User: The target is a DUF3168 domain-containing protein, and the binder is a nanobody.

Target sequence: MSQLGDLRQELVDALDGLDLNLYTHVPGRMALPGAFIMAGSPYIESGETLGERTVRFEVVVCTQAGDNNSETSALDELIESAQAALEAEDWLVEQVSQPYAMSFNNAQGLVTAITVTTPVTFTQGA

Starting nanobody: EVKLVESGGGLVQPGGSLRLSCAASGFSVGLNVMAWYRQTPGKQRDLVADIEVDGDTYYGDSVKGRFTISRDNTKNTVYLQMNSLKPEDTAVYYCTAFIARSGDDPTIEYSWGQGTQVTVSS

Where does the nanobody sit?

Advisor: It covers target strands bearing Met38, Glu58, Tyr100, Met102 and Phe104, along with loop residues Val26 to Arg29 and Asn105. Numbering is sequential along each chain and follows no antibody scheme. All structures and outcomes here are computed predictions, unverified by measurement.

User: What does Y58Q+A100W do?

Advisor: Tyr58 in CDR2 rests against target Arg29, and Ala100 in CDR3 against target Val26 and Met38. The mutant is expected to reduce affinity sharply, so the start remains the working design. No reliable binding pose emerges. Tryptophan may be too bulky for alanine's place, though losing the tyrosine ring could also matter.

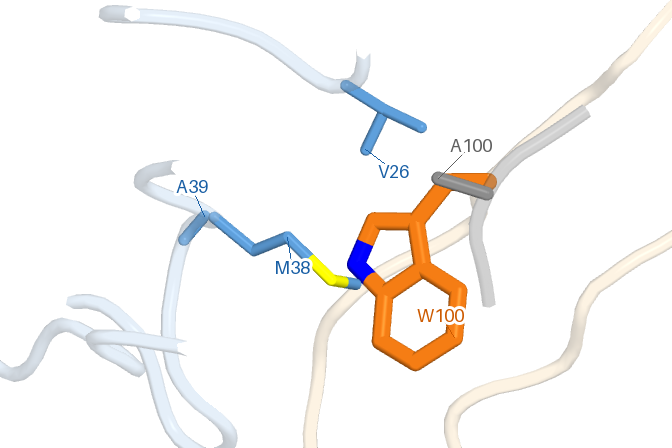
A100W overlaid on the starting pose, with the old side chain gray, the new one orange, and target Val26, Met38 and Ala39 blue. Only one of the repeated predictions is pictured each time, with dashes for its possible hydrogen bonds; the text follows the consensus of the predictions, so the two can differ.

User: What about F98E+D104R?

Advisor: In CDR3, Phe98 lies against target Gly28 and Asn105, while Asp104 grazes target Gln95 and Ser97. Predicted binding is essentially unchanged, and neither substitution is kept. Glu98 hydrogen-bonds to target Asn105 and Arg104 to target Gln95, but binder Val33 loses target Pro27 and binder Ala100 loses target Met38. The new polar contacts may simply offset lost packing.

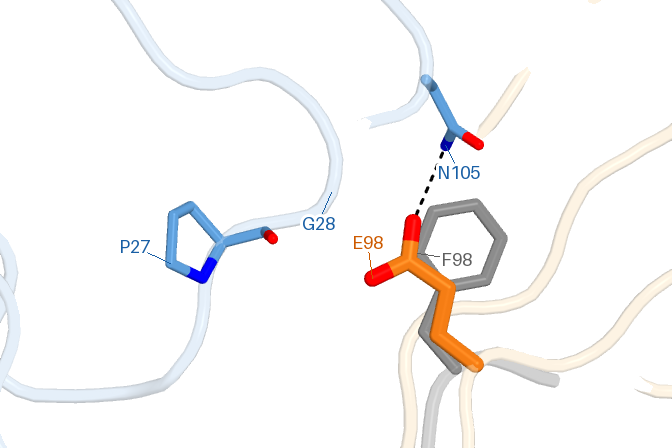
F98E beside target Pro27, Gly28 and Asn105.

User: And L31V+I108F?

Advisor: Leu31 in CDR1 has no consistent target contact, whereas Ile108 in CDR3 nestles among target Val26, Met102 and Phe104. This is a predicted loss, and the start stays. The mutant cannot be placed with confidence. Valine might alter CDR1's shape, or the ring might fit poorly in this design, but the effects are not separated.

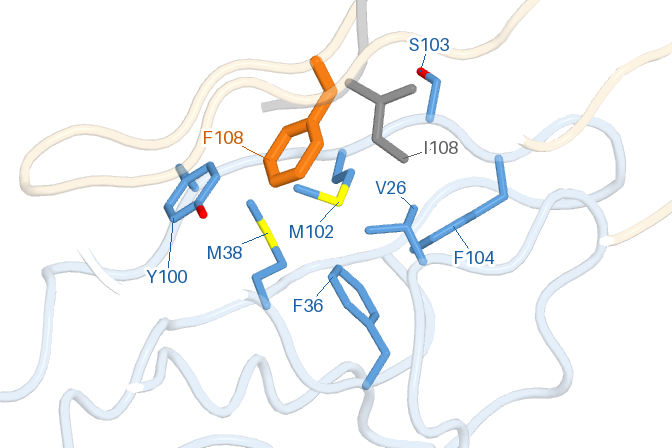
I108F overlaid on the starting pose, near target Val26, Phe36, Met102 and Phe104.

User: How does F98Q+D104G fare?

Advisor: Binder Phe98 again starts against target Gly28 and Asn105, with binder Asp104 at the fringe near target Gln95 and Ser97. The pair is expected to enhance affinity and becomes the working design. Gln98 hydrogen-bonds to the backbone of target Pro27, which binder Val33 no longer touches, and Gly104 makes no lasting contact. The new bond or glycine's backbone freedom could help, but neither substitution can take sole credit.

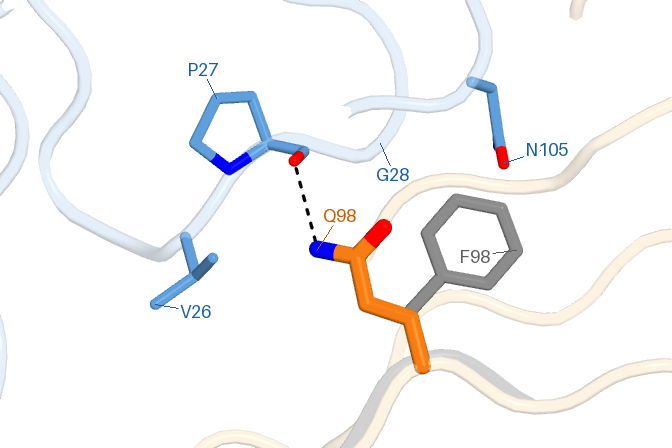
F98Q with target Val26, Pro27, Gly28 and Asn105.

User: What happens with V33L+S102Y?

Advisor: Val33 in CDR1 sits on target Gly28, and Ser102 in CDR3 hydrogen-bonds to the backbone of target Ala39. A large predicted loss follows, so the mutant is set aside. Its pose is uncertain. Both side chains grow at positions close to the target's backbone, making crowding a plausible cause.

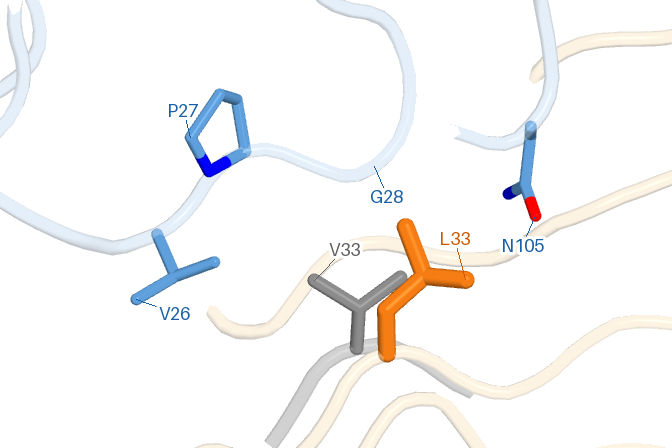
V33L near target Val26, Pro27, Gly28 and Asn105.

User: What about R101K?

Advisor: Arg101 in CDR3 only brushes target Met38. Lysine is predicted to be tolerated, with no real gain, so arginine stays. The same faint contact persists, suggesting that the two long, positive side chains are interchangeable here.

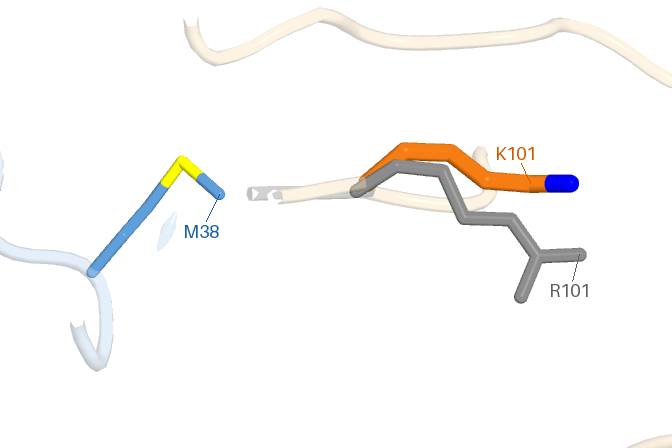
R101K next to target Met38.

User: And V33T+P106E?

Advisor: Binder Val33 touches target Gly28. Pro106 in CDR3 fits against target Met38, Glu58, Val60 and Ala113, and its backbone hydrogen-bonds to target Tyr100. Predicted binding is greatly reduced, and the pair is dropped. There is no dependable pose to inspect. Glutamate may loosen the loop and repel target Glu58, although threonine could contribute too.

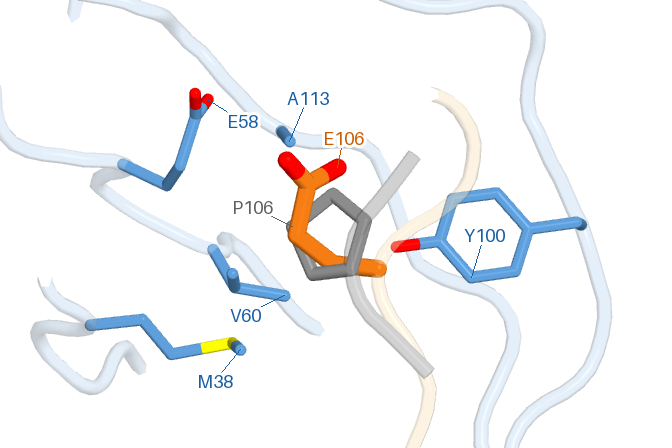
P106E among target Met38, Glu58, Val60, Tyr100 and Ala113.

User: What does Q98Y do?

Advisor: Binder Gln98 hydrogen-bonds to the backbone of target Pro27. With tyrosine, predicted binding is about the same, so glutamine remains. Tyr98 lies against target Gly28 and Asn105 and hydrogen-bonds to the latter. Binder Val33 regains target Pro27, while binder Tyr110 loses its packing against target Ser103. This position seems to accept different contacts of similar worth, so glutamine's backbone bond looks replaceable.

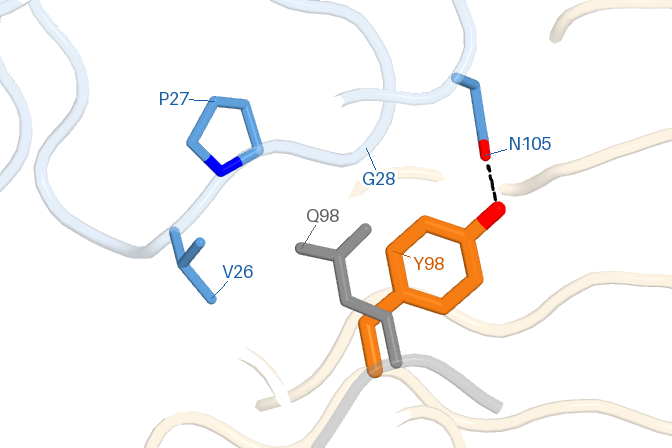
Q98Y alongside target Val26, Pro27, Gly28 and Asn105.

User: What comes of R101K+I108R?

Advisor: Binder Arg101 grazes target Met38, and binder Ile108 sits among target Val26, Met102 and Phe104. The pair is predicted to be damaging and is not carried forward. No trustworthy pose results. Since R101K alone is tolerated, I108R is the likely cause, perhaps because it puts a charge into a hydrophobic patch.

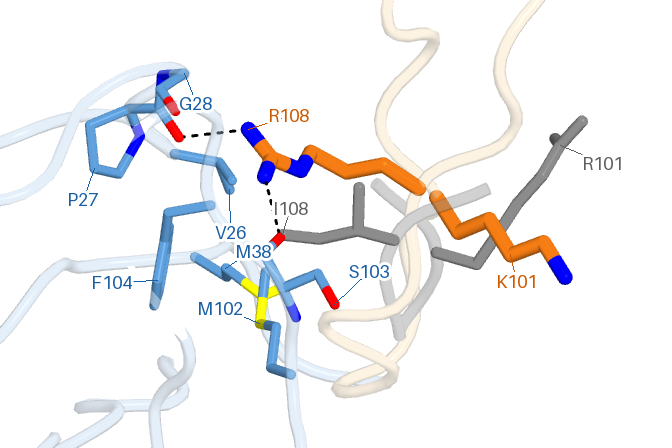
R101K+I108R with target Val26, Met38, Met102 and Phe104.

User: How about S102A?

Advisor: Binder Ser102 supplies the hydrogen bond to the backbone of target Ala39. Removing its hydroxyl is predicted to be tolerated, though without benefit, and serine is retained. Ala102 skims target Met38 through Ser41, and binder Pro106 loses target Val60. The bond apparently adds little, perhaps because water can satisfy the same groups.

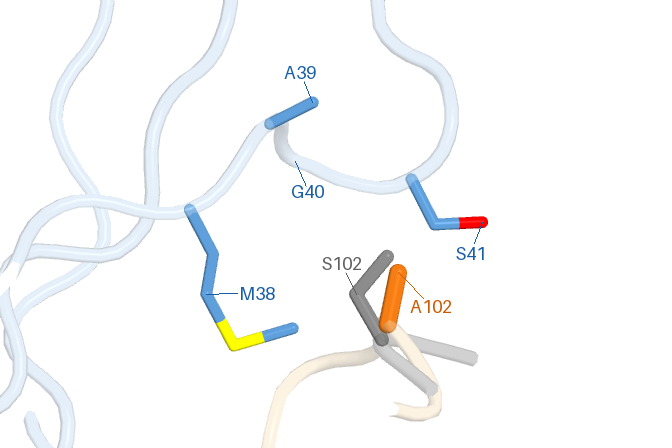
S102A beside target Met38, Ala39, Gly40 and Ser41.

User: And R101Y?

Advisor: Binder Arg101 has only its glancing contact with target Met38. Tyrosine brings a predicted gain and joins the working design. Tyr101 touches that methionine just as lightly, so the contacts do not explain the improvement.

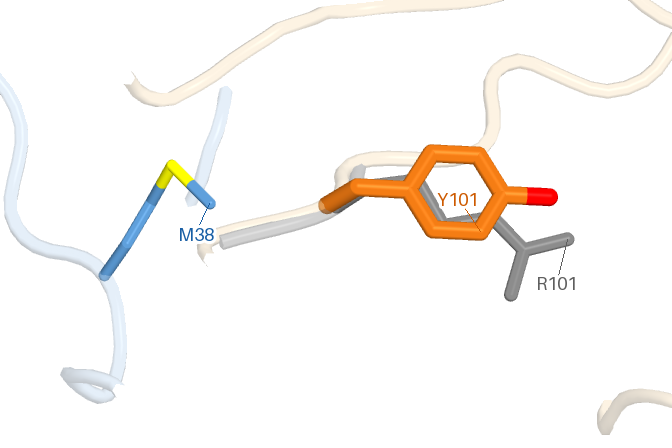
R101Y next to target Met38.

User: How does S28T+D105R fare?

Advisor: Ser28 in CDR1 makes no regular contact with the target, while Asp105 in CDR3 leans on target Tyr100. Predicted binding is improved, and both substitutions enter the working design. Thr28 likewise has no lasting contact, and Arg105 rests on the same tyrosine. Arginine's long chain and flat, positive tip may suit an aromatic ring better than a carboxylate does, but a contribution from threonine cannot be excluded.

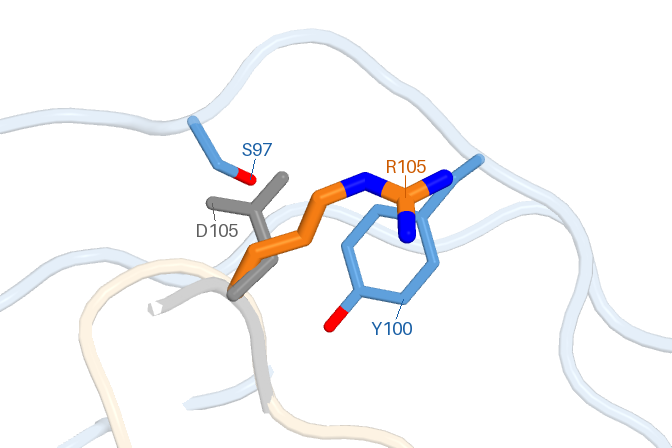
D105R near target Ser97 and Tyr100.

User: What happens with V33T+A100E?

Advisor: Binder Val33 lies on target Gly28, and binder Ala100 on target Val26. The mutant is expected to reduce affinity greatly, so the working design stands. Thr33 keeps the Gly28 contact, Glu100 reaches target Val26 and Met38, and binder Gln98 gains target Val26, but binder Asp50 loses its hydrogen bond to target Asn105. Placing a carboxylate against nonpolar side chains may cost more than the extra contact returns. However, V33T also appears in the large predicted loss with P106E, so it remains a suspect.

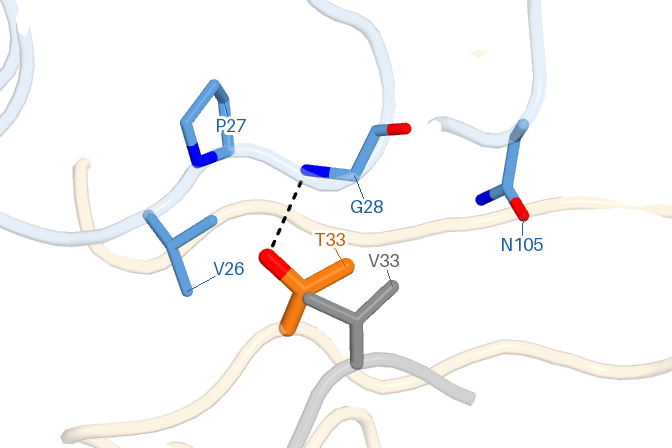
V33T with target Val26, Pro27, Gly28 and Asn105.

User: What about G104Q+I108F?

Advisor: Binder Gly104 now skims target Glu58, Gln95, Ser97, Ala113 and Thr115, and binder Ile108 still meets target Val26, Met102 and Phe104. Predicted binding is effectively unchanged, and neither substitution is adopted. Gln104 lies against target Gln95 and hydrogen-bonds to it, while Phe108 keeps isoleucine's partners and adds target Phe36. The patch seems able to hold a ring, so the predicted loss with L31V+I108F may reflect the valine or the different surrounding sequence.

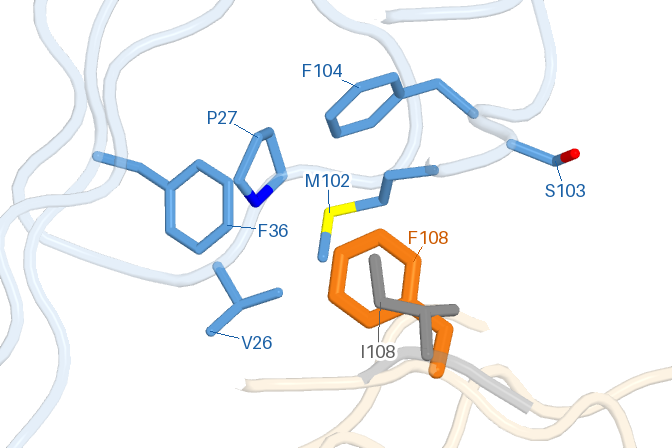
I108F among target Val26, Phe36, Met102 and Phe104.

User: What does D50N+E52S do?

Advisor: In CDR2, Asp50 lies against target Arg29 and hydrogen-bonds to target Asn105. Binder Glu52 rests on target Pro27 and Gly28 and hydrogen-bonds to the backbone of Gly28 and Arg29. The pair is predicted to be severely damaging and is discarded. Asn50 touches only target Gly28, Ser52 has no persistent contact, and binder Ala100 loses target Val26. The two acids probably anchor this target loop through hydrogen bonds and attraction to its arginine, though their separate shares are unknown.

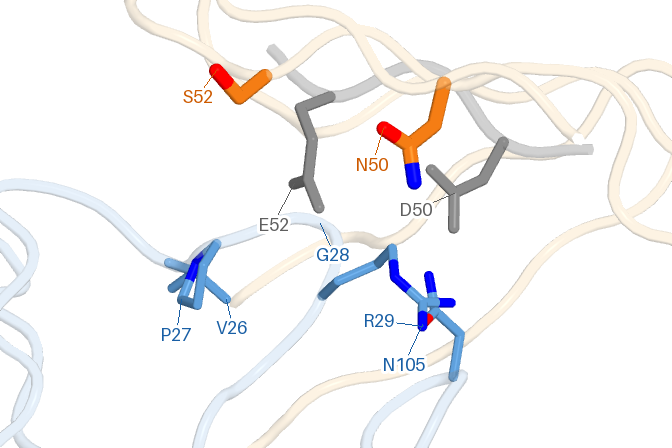
D50N+E52S beside target Pro27, Gly28, Arg29 and Asn105.

User: Which design ranks best overall?

Advisor: The one carrying S28T+F98Q+R101Y+D104G+D105R. Its predicted binding is greatly improved over the start, with moderate confidence in the modelled interface.

Final nanobody: EVKLVESGGGLVQPGGSLRLSCAASGFTVGLNVMAWYRQTPGKQRDLVADIEVDGDTYYGDSVKGRFTISRDNTKNTVYLQMNSLKPEDTAVYYCTAQIAYSGGRPTIEYSWGQGTQVTVSS

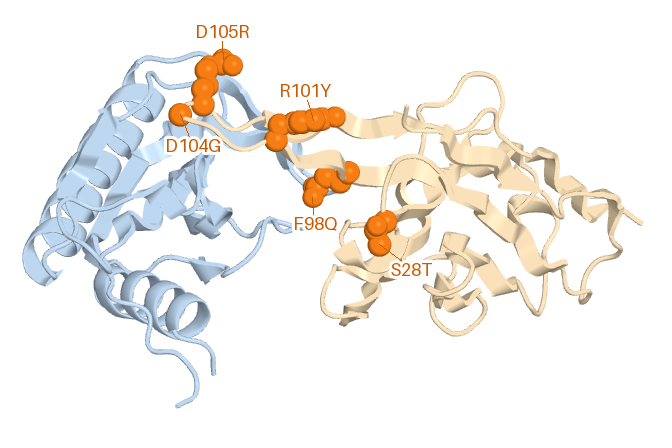
The whole final complex, with the target pale blue, the binder pale orange, and side chains that differ from the start as orange spheres.

User: What does this target want from a binder?

Advisor: The predictions favor a polar grip on the target's Pro27 to Arg29 loop, from acidic binder residues Asp50 and Glu52, with glutamine or tyrosine at 98. Beside it they favor nonpolar packing, with binder Pro106 against target Met38 and Ala113, and a hydrophobic side chain such as isoleucine at 108 against target Val26, Met102 and Phe104. Close-fitting binder positions appear best kept compact, with valine at 33, alanine at 100, and serine or alanine at 102. At the rim, tyrosine is favored at 101, while Gly104 and Arg105 each have support only as half of a pair.

The predictions argue against removing both CDR2 acids or putting arginine at 108. Less certainly, because the substitutions come in pairs, they also disfavor added bulk at 33, 100 and 102, threonine at 33, and glutamate at 100 or 106.